# Refining a minibinder against an archaeal acetyltransferase

How can a small protein grip a surface where exposed hydrophobic side chains lie among charged and polar groups? It must cover the greasy parts closely, yet any polar group it buries gives up water and needs a new partner. That is the problem at this site on the ribosomal-protein-alanine N-acetyltransferase of a Thermoprotei archaeon. All structures and binding effects described here are predicted by computation, not measured.

Target sequence: MLSPLMLCSTVFKKVILFKYIAPSRYLVEPIVRTVHERDIDDIYEIEVKCFPRDAYPKGLLSYYLMLSKDTSFVIEVDSKVVGYIIILIRWRKLGHVLSLAVDPQYRGKGYGRFLLREAIKRVSREHGVEVFRLEVRASNIPAIKLYKSLGFQYGLLRPGYYQDGEACYVMFLRKYI

Starting binder, 71 residues: QDAKMSENDKKAMKLIQEFLKNPSLSKEELRKRLSEIAKDMPPQRAEAYRILLDYLIKNPKFREEFARLMQ

Here is the predicted structure of the unmutated complex.
């Protein structure tokens, strides 16, 4: 699984900088909605920007989105897709978070955390998912902290998981509600 | 390091596209060719392509939609 490191790190680190750089965060309220086929190009553009080493090829990304239309979401600001999350349901009501990203130009506004929390809430309630799973680069401390703040716990370490040989942590969120 | 797509990802997607263009290709041969490409991939990525190919083989309606999207 690809790491949302840059997104999560930016969100948490921007609390102090928010006071000095971006005084108004709510000119337009964000909208979280399920994905549509029309979103694929926008989502792929964000995926490549956010995960230059680990991006899914467009074909795999499209495949996952087609399988998960009801459990994957975009976040829109001013009618623009600025982030997405892909969650695939697996046979024992496991919600597998395959990717989570926010366009770098829209970082520092809490959109990644908001999107993840909203997605977990909706998928858990609407599809009876009891456990969520993700993989994160072992070096991605800010992302790991974000996931822990939402209730994810370490599960196991997988050596050689990423293309450059870095390990991942597999993390789980159980009994969300 | 290629930021967008590894050479093995390109080979795997090319194999998928060959199947989309000619669904009568031998499924056994497609699986064998994918296994050779996947030997040099991270295990999760290799599994993702195997599952994709198997799903396209088993689901003609989904295969048609996927082919349209990949044009």
């Amino acid at each position: 699984m690809l790491s949302p490191l840059m997104l999560c790190s930016t969100v948490f680190k921007k609390v102090i900088l928010f006071k000095y750089i971006a005084p108004s965060r709510y000119l337009v309220e964000p909208i979280v909605r399920t994905v549509h086929e029309r979103d694929i190009d926008d989502i792929y553009e964000i995926e490549v920007k956010c995960f230059p080493r680990d991006a899914y090829p467009k074909g795999l990304l499209s495949y996952y989105l087609m399988l998960s239309k009801d459990t994957s979401f975009v976040i829109e600001v001013d009618s623009k897709v600025v982030g997405y999350i892909i969650i695939l349901i697996r046979w024992r009501k496991l919600g597998h978070v395959l990717s989570l990203a926010v366009d770098p130009q829209y970082r520092g506004k809490g959109y990644g955390r908001f999107l993840l929390r909203e997605a977990i809430k909706r998928v858990s309630r609407e599809h009876g998912v009891e456990v969520f799973r993700l993989e994160v680069r072992a070096s991605n401390i800010p992302a790991i902290k974000l996931y822990k703040s939402l209730g994810f716990q370490y599960g196991l370490l997988r050596p050689g998981y990423y293309q450059d040989g870095e390990a991942c942590y597999v993390m789980f969120l159980r009994k969300y509600i | 390091q290629d930021a967008k797509m590894s050479e093995n990802d390109k080979k795997a997607m090319k194999l998928i596209q060959e199947f989309l263009k000619n669904p009568s290709l031998s499924k056994e041969e497609l699986r064998k060719r994918l296994s050779e490409i996947a030997k040099d991939m991270p295990p999760q990525r290799a599994e993702a392509y195997r599952i994709l190919l198997d799903y396209l083989i088993k689901n003609p309606k989904f295969r048609e939609e996927f082919a349209r999207l990949m044009q």

Each variant carries one mutation and is compared with the parent sequence, the best design up to that point.

## 1. Ala48→Tyr

With Ala48→Tyr in place, the binder is predicted to bind more loosely. Ala48, in helix 3, rests against target Leu60, whereas the tyrosine variant has no reliable pose. A rigid ring may be hard to fit here. The parent sequence stays.

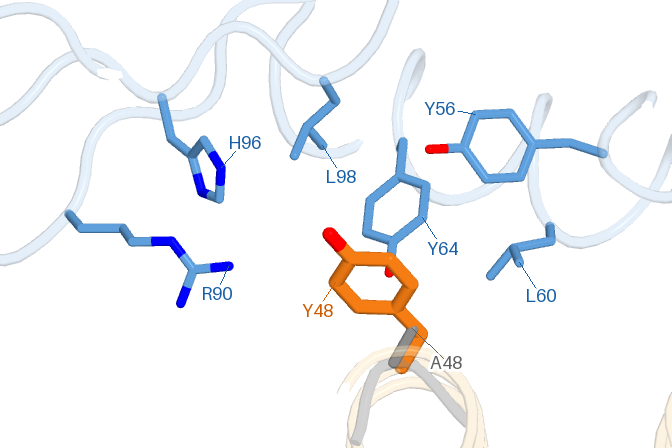
Ala48→Tyr near target Tyr56, Leu60 and Tyr64, with the old side chain gray, the new one orange and target residues blue. Throughout, dashed lines are the polar contacts of just the one model drawn; the text goes by what most predictions agree on, which may be fewer bonds.

## 2. Leu69→Gln

After Leu69→Gln, the binder is expected to bind less tightly. Leu69 extends from helix 4 to target Ile40 and Met66. The variant cannot be placed with confidence, but a polar amide is plausibly a poorer partner for these greasy side chains. Leucine is retained.

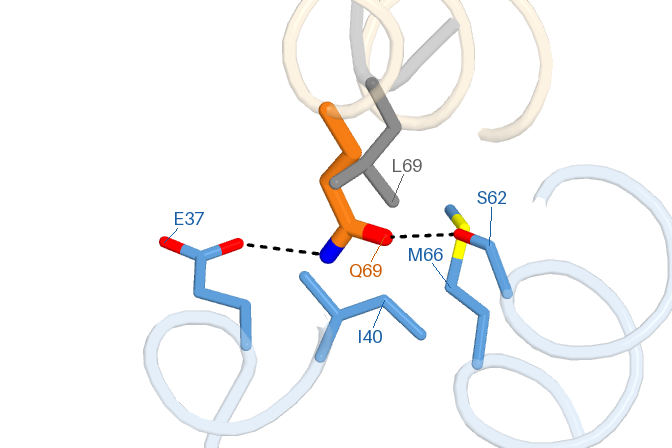
Leu69→Gln beside target Glu37, Ile40 and Met66.

## 3. Pro42→Lys

The Pro42→Lys variant loses predicted affinity. Pro42 sits in a binder loop against target Gln163, and with lysine the pose is uncertain. Proline restricts the backbone, so replacing it may loosen the approach to helix 3. The mutation is dropped.

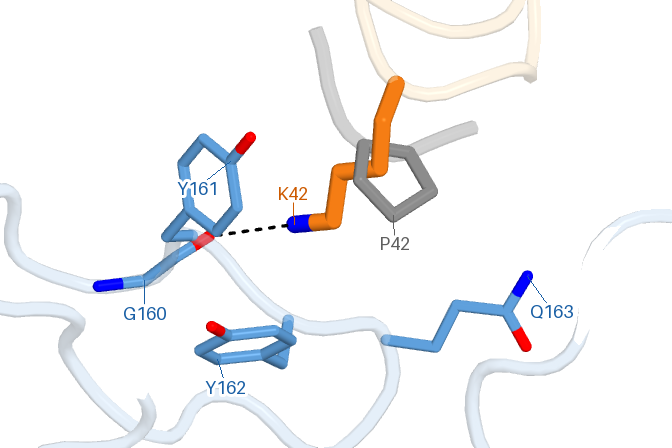
Pro42→Lys near target Tyr161, Tyr162 and Gln163.

## 4. Phe66→Tyr

Once Phe66→Tyr is made, the binder is predicted to bind far more tightly. In helix 4, phenylalanine lies against target Gly59, Tyr63 and Met66. Tyrosine preserves this packing and adds a hydrogen bond to the Gly59 backbone. Glycine has no side chain to shield its backbone, which probably lets the hydroxyl reach a partner without displacing the ring.

Elsewhere, binder Met13 gains contact with target Pro57, and binder Leu69 with target Glu37. This variant becomes the parent sequence.

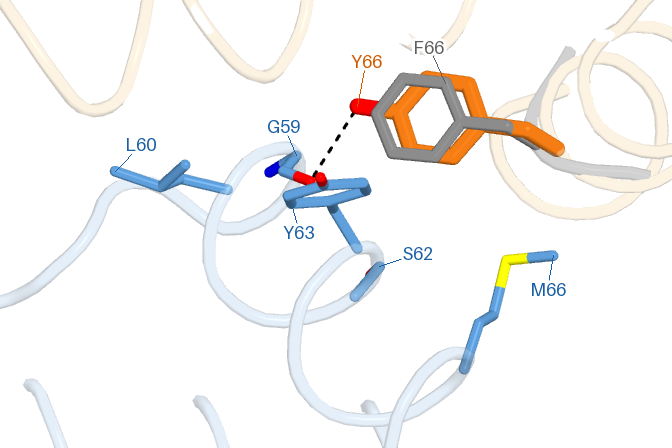
Phe66→Tyr among target Gly59, Ser62, Tyr63 and Met66.

## 5. Asp9→Met

After Asp9→Met, the binder is expected to bind much more loosely. Asp9, in helix 1, touches target Pro57. Methionine might seem a natural partner for a proline ring, yet no dependable pose emerges, and the original contact does not explain so large a loss. Aspartate stays.

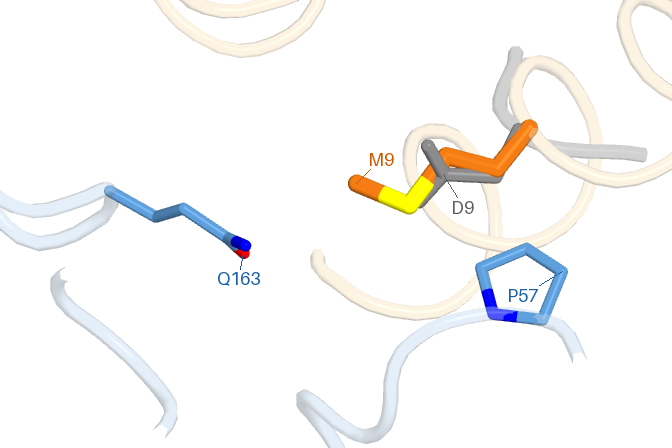
Asp9→Met near target Pro57 and Gln163.

## 6. Leu52→Glu

The Leu52→Glu variant suffers a large drop in predicted affinity. Leu52, in helix 3, leans on target Tyr63, while the glutamate variant has no trustworthy placement. Burying a carboxylate against this hydrophobic patch would probably cost hydration with little in return. The parent sequence is unchanged.

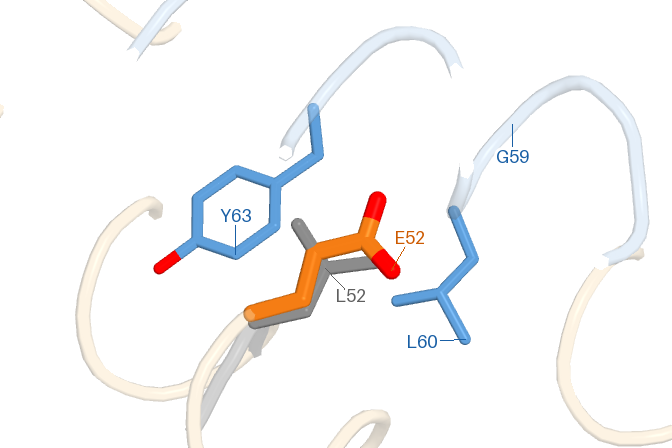
Leu52→Glu, with the variant laid onto the earlier design's pose, near target Gly59, Leu60 and Tyr63.

## 7. Arg45→His

With Arg45→His introduced, the modelled binding is far weaker. Arg45 reaches from helix 3 to form a hydrogen bond with the backbone of target Asp54. Histidine lies against target Tyr56 instead, and binder Met13 loses touch with target Pro57. The shorter ring probably cannot match arginine's reach and polar tip, and it is not kept.

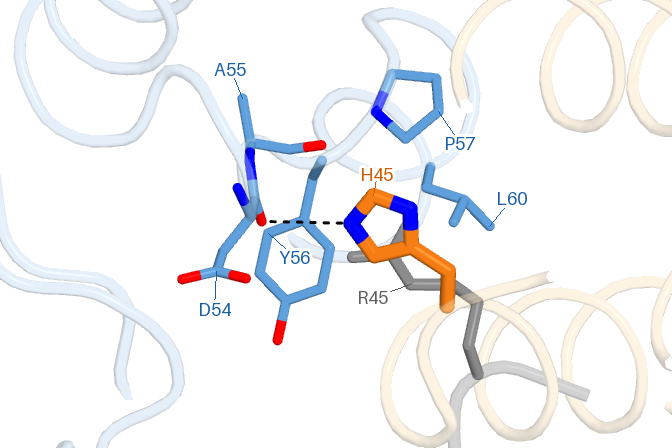
Arg45→His beside target Asp54, Tyr56, Pro57 and Leu60.

## 8. Gln44→Glu

After Gln44→Glu, the binder is expected to bind about as before. Gln44, in helix 3, packs against target Tyr161 and forms a hydrogen bond with its backbone. The similarly shaped glutamate keeps only the packing, suggesting that this bond contributes little overall. The parent sequence keeps glutamine.

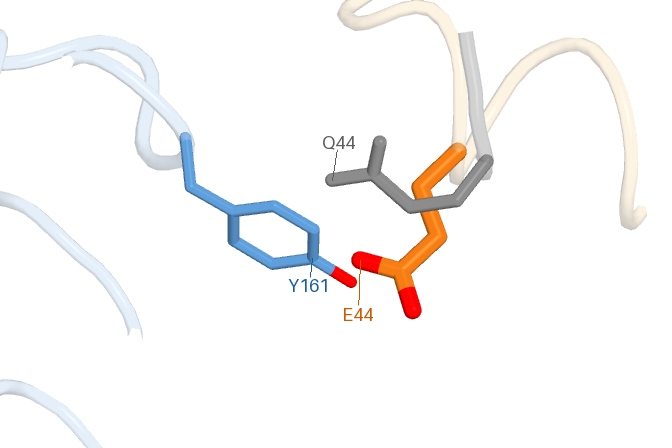
Gln44→Glu against target Tyr161.

## 9. Glu65→Ile

The Glu65→Ile variant is computed to lose much of its affinity. Glu65, in helix 4, touches target Met66 and lies close to the like charge of target Glu37. Isoleucine removes that apparent repulsion and still touches Met66.

However, binder Tyr55 and Phe62 both lose contact with target Leu67, and binder Arg68 loses its salt bridge to target Glu37. The β-branched side chain may disturb how the helix sits, outweighing any local benefit. Glutamate remains.

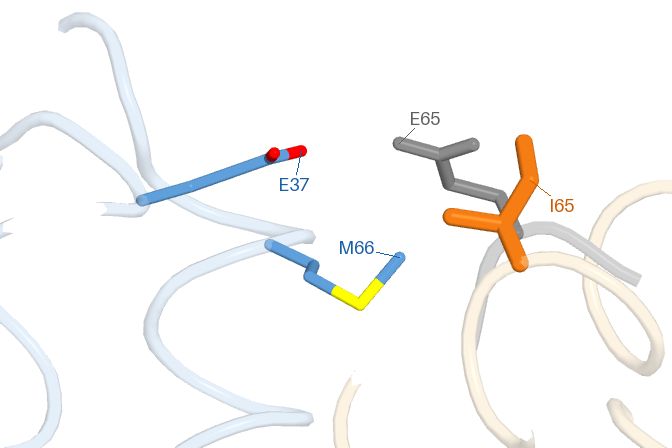
Glu65→Ile near target Glu37 and Met66.

## 10. Lys4→His

Once Lys4→His is made, the binder is expected to hold the target more tightly. In the parent sequence, this N-terminal loop lysine only grazes target Pro52. Histidine settles against target Val48, perhaps because a compact ring packs more readily than a flexible, charged chain. Binder Leu52 also picks up target Leu60, while binder Met13 leaves target Pro57. His4 is carried forward.

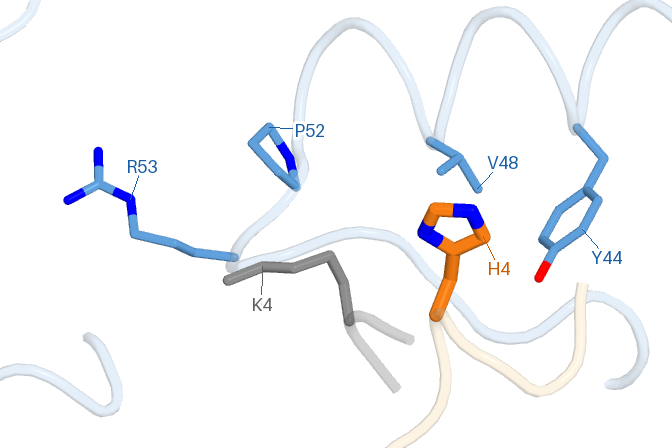
Lys4→His near target Tyr44, Val48 and Pro52.

## 11. His4→Phe

After His4→Phe, predicted binding is about the same. The loop histidine contacts target Val48, and phenylalanine reaches both Val48 and Pro52. Either ring seems adequate, with no evident reward for extra hydrophobicity. Histidine stays in the parent sequence.

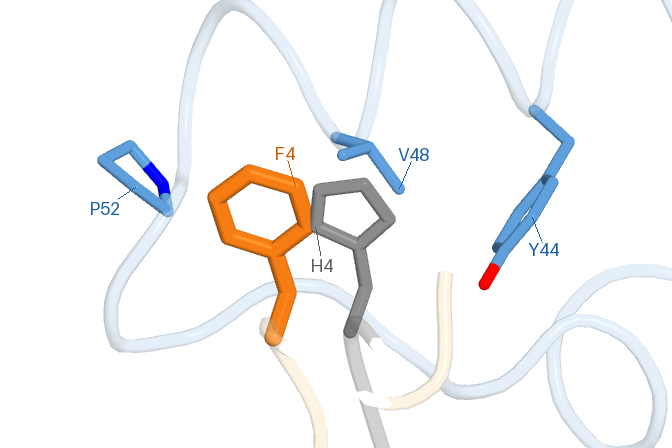
His4→Phe beside target Tyr44, Val48 and Pro52.

## 12. Ala48→Glu

The Ala48→Glu variant gains predicted affinity. Where the helix 3 alanine touches only target Leu60, glutamate extends to target Tyr64 as well. Unlike the tyrosine tried here earlier, it is slim and flexible, which may let its methylenes pack while its carboxylate stays near water or the target's hydroxyl. Glu48 joins the parent sequence.

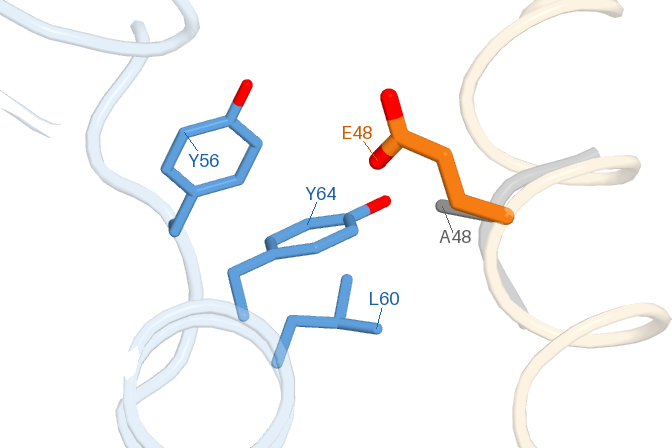
Ala48→Glu near target Tyr56, Leu60 and Tyr64.

## 13. Arg45→Met

With Arg45→Met in place, the binder is predicted to bind far more loosely. In the current parent sequence, Arg45 packs against target Leu60, which methionine merely brushes. Along helix 3, binder Glu48 loses target Leu60 and Tyr64, and binder Leu52 also loses Leu60. Taken with the histidine result, this suggests that arginine's length and charged tip help seat the helix. Arginine is retained.

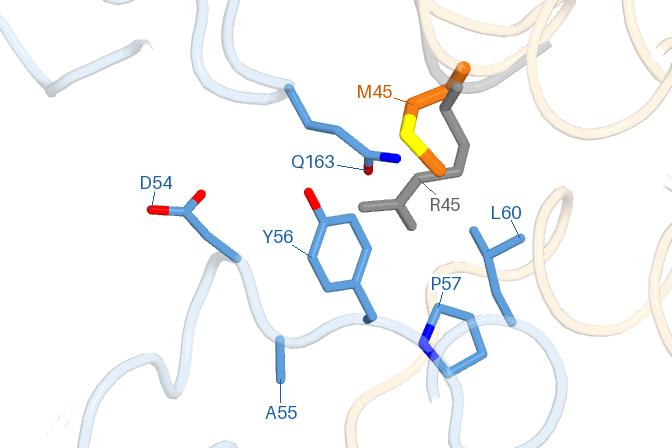
Arg45→Met near target Asp54, Tyr56, Pro57 and Leu60.

## 14. Phe62→Tyr

After Phe62→Tyr, the binder is expected to bind much more weakly. Phe62, in helix 4, nestles among target Tyr63, Met66 and Leu67, but tyrosine makes only glancing contact with Met66. New contacts from binder Tyr55 to target Met66 and from binder Leu69 to target Ser62 do not appear to compensate.

The same substitution helped at binder position 66, where the hydroxyl finds a partner. Here it finds none and probably pushes the ring out of place. Phenylalanine stays.

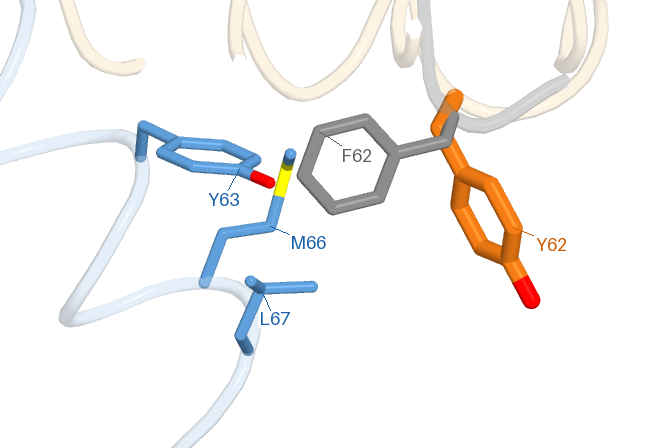
Phe62→Tyr beside target Tyr63, Met66 and Leu67.

## 15. Tyr66→Asp

The Tyr66→Asp variant shows a steep fall in predicted affinity. The helix 4 tyrosine bonds to the backbone of target Gly59 and covers Gly59, Tyr63 and Met66, whereas aspartate makes no stable target contact.

The binder shifts: its Met13 meets target Tyr63, but its Tyr55 leaves that residue and its Glu48 leaves target Leu60 and Tyr64. A short, charged side chain apparently cannot replace the ring, and the mutation is discarded.

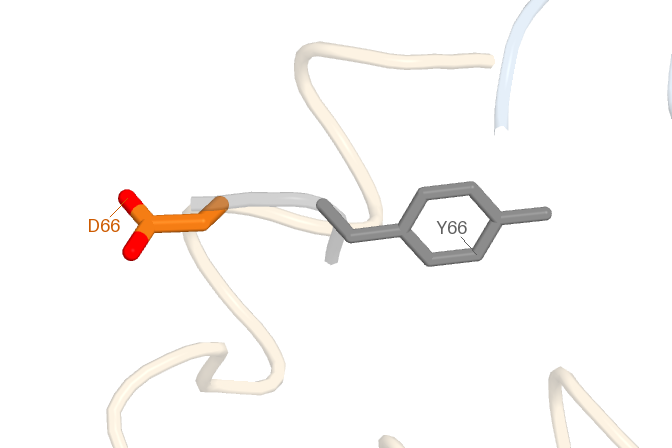
Tyr66→Asp, with the old binder laid onto the new pose and no target residue close enough to be drawn.

## 16. Tyr66→His

Once Tyr66→His is made, the computed binding is far looser. Histidine still meets target Tyr63 and Met66 but gives up tyrosine's packing and hydrogen bond at Gly59, probably because it is too short.

The pose shifts. Binder Asp2 and His4 form hydrogen bonds with target Tyr44 and the Pro52 backbone, respectively, and binder Pro43 meets target Tyr161. Meanwhile, binder Glu48 leaves target Leu60, and binder Glu65 moves away from target Glu37 and Met66. The peripheral gains seem unable to offset the central losses, and tyrosine remains.

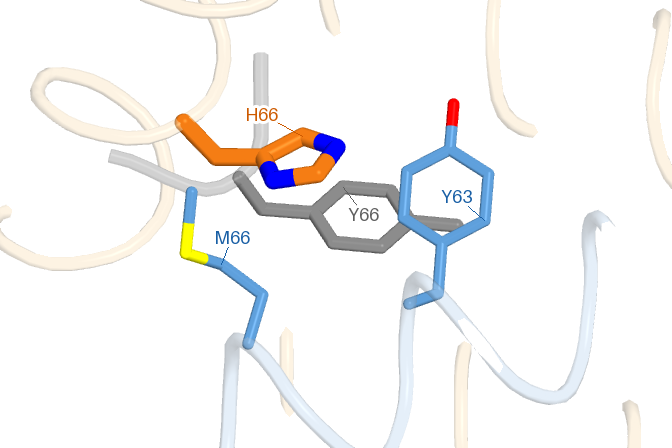
Tyr66→His, with the old binder laid onto the new pose, near target Tyr63 and Met66.

## 17. Leu52→Phe

After Leu52→Phe, the binder is predicted to bind more tightly. Both side chains reach from helix 3 to target Leu60 and Tyr63, although binder Glu48 loses its Leu60 contact in the variant. The larger ring may cover the same patch more fully, consistent with the poor showing of glutamate here. Phe52 is carried forward.

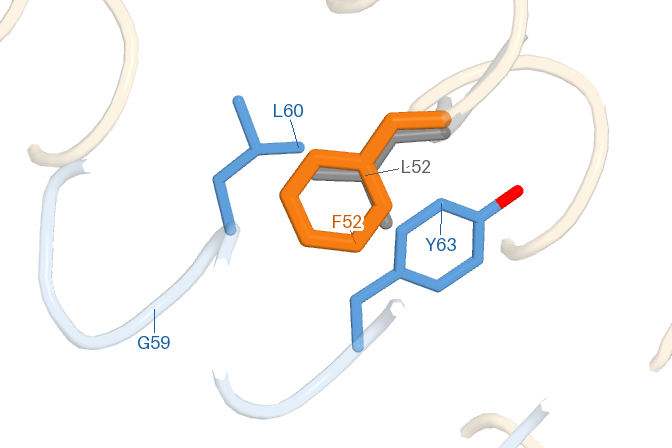
Leu52→Phe against target Gly59, Leu60 and Tyr63.

## The resulting design

The best design combines Lys4→His, Ala48→Glu, Leu52→Phe and Phe66→Tyr. It is predicted to bind far more tightly than the starting binder, with a confidently modelled interface in which binder Glu48 forms a hydrogen bond to target Tyr64.

Final binder: QDAHMSENDKKAMKLIQEFLKNPSLSKEELRKRLSEIAKDMPPQRAEEYRIFLDYLIKNPKFREEYARLMQ

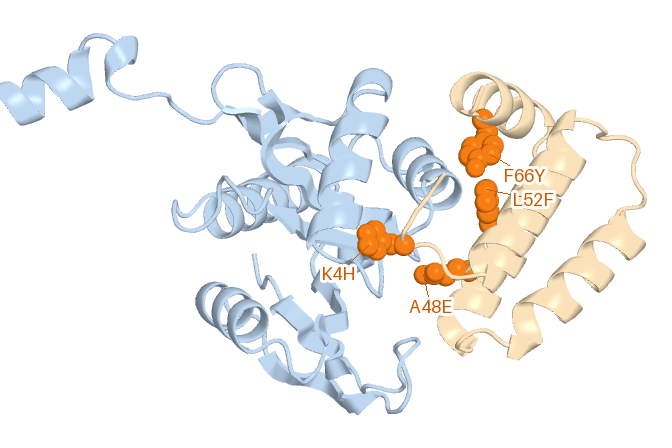
The final complex, with the target pale blue, the binder pale orange and the side chains that differ from the start as orange spheres.

## What this target wants from a binder

The predictions favor aromatic cover over the target helix bearing Gly59, Leu60, Tyr63, Met66 and Leu67. On the binder, that means phenylalanine at 52 and 62, and at 66 a tyrosine whose hydroxyl reaches the target's Gly59 backbone. Binder Tyr49 and Tyr55 also lie on this patch, though neither was varied, and Leu69 extends the cover to target Ile40.

Around this core, the models prefer a flexible glutamate at binder position 48 and a ring at 4, and accept glutamine or glutamate at 44. They favor keeping binder Asp9, Pro42, Arg45 and Glu65, even where direct contacts do not fully show why.

They disfavor a carboxylate at binder position 52 or 66, histidine at 66, an amide at 69, an unpartnered hydroxyl at 62 and a bulky ring at 48. Added hydrophobicity alone is a poor guide: the predictions favor side chains that suit their own spot while leaving the central packing intact.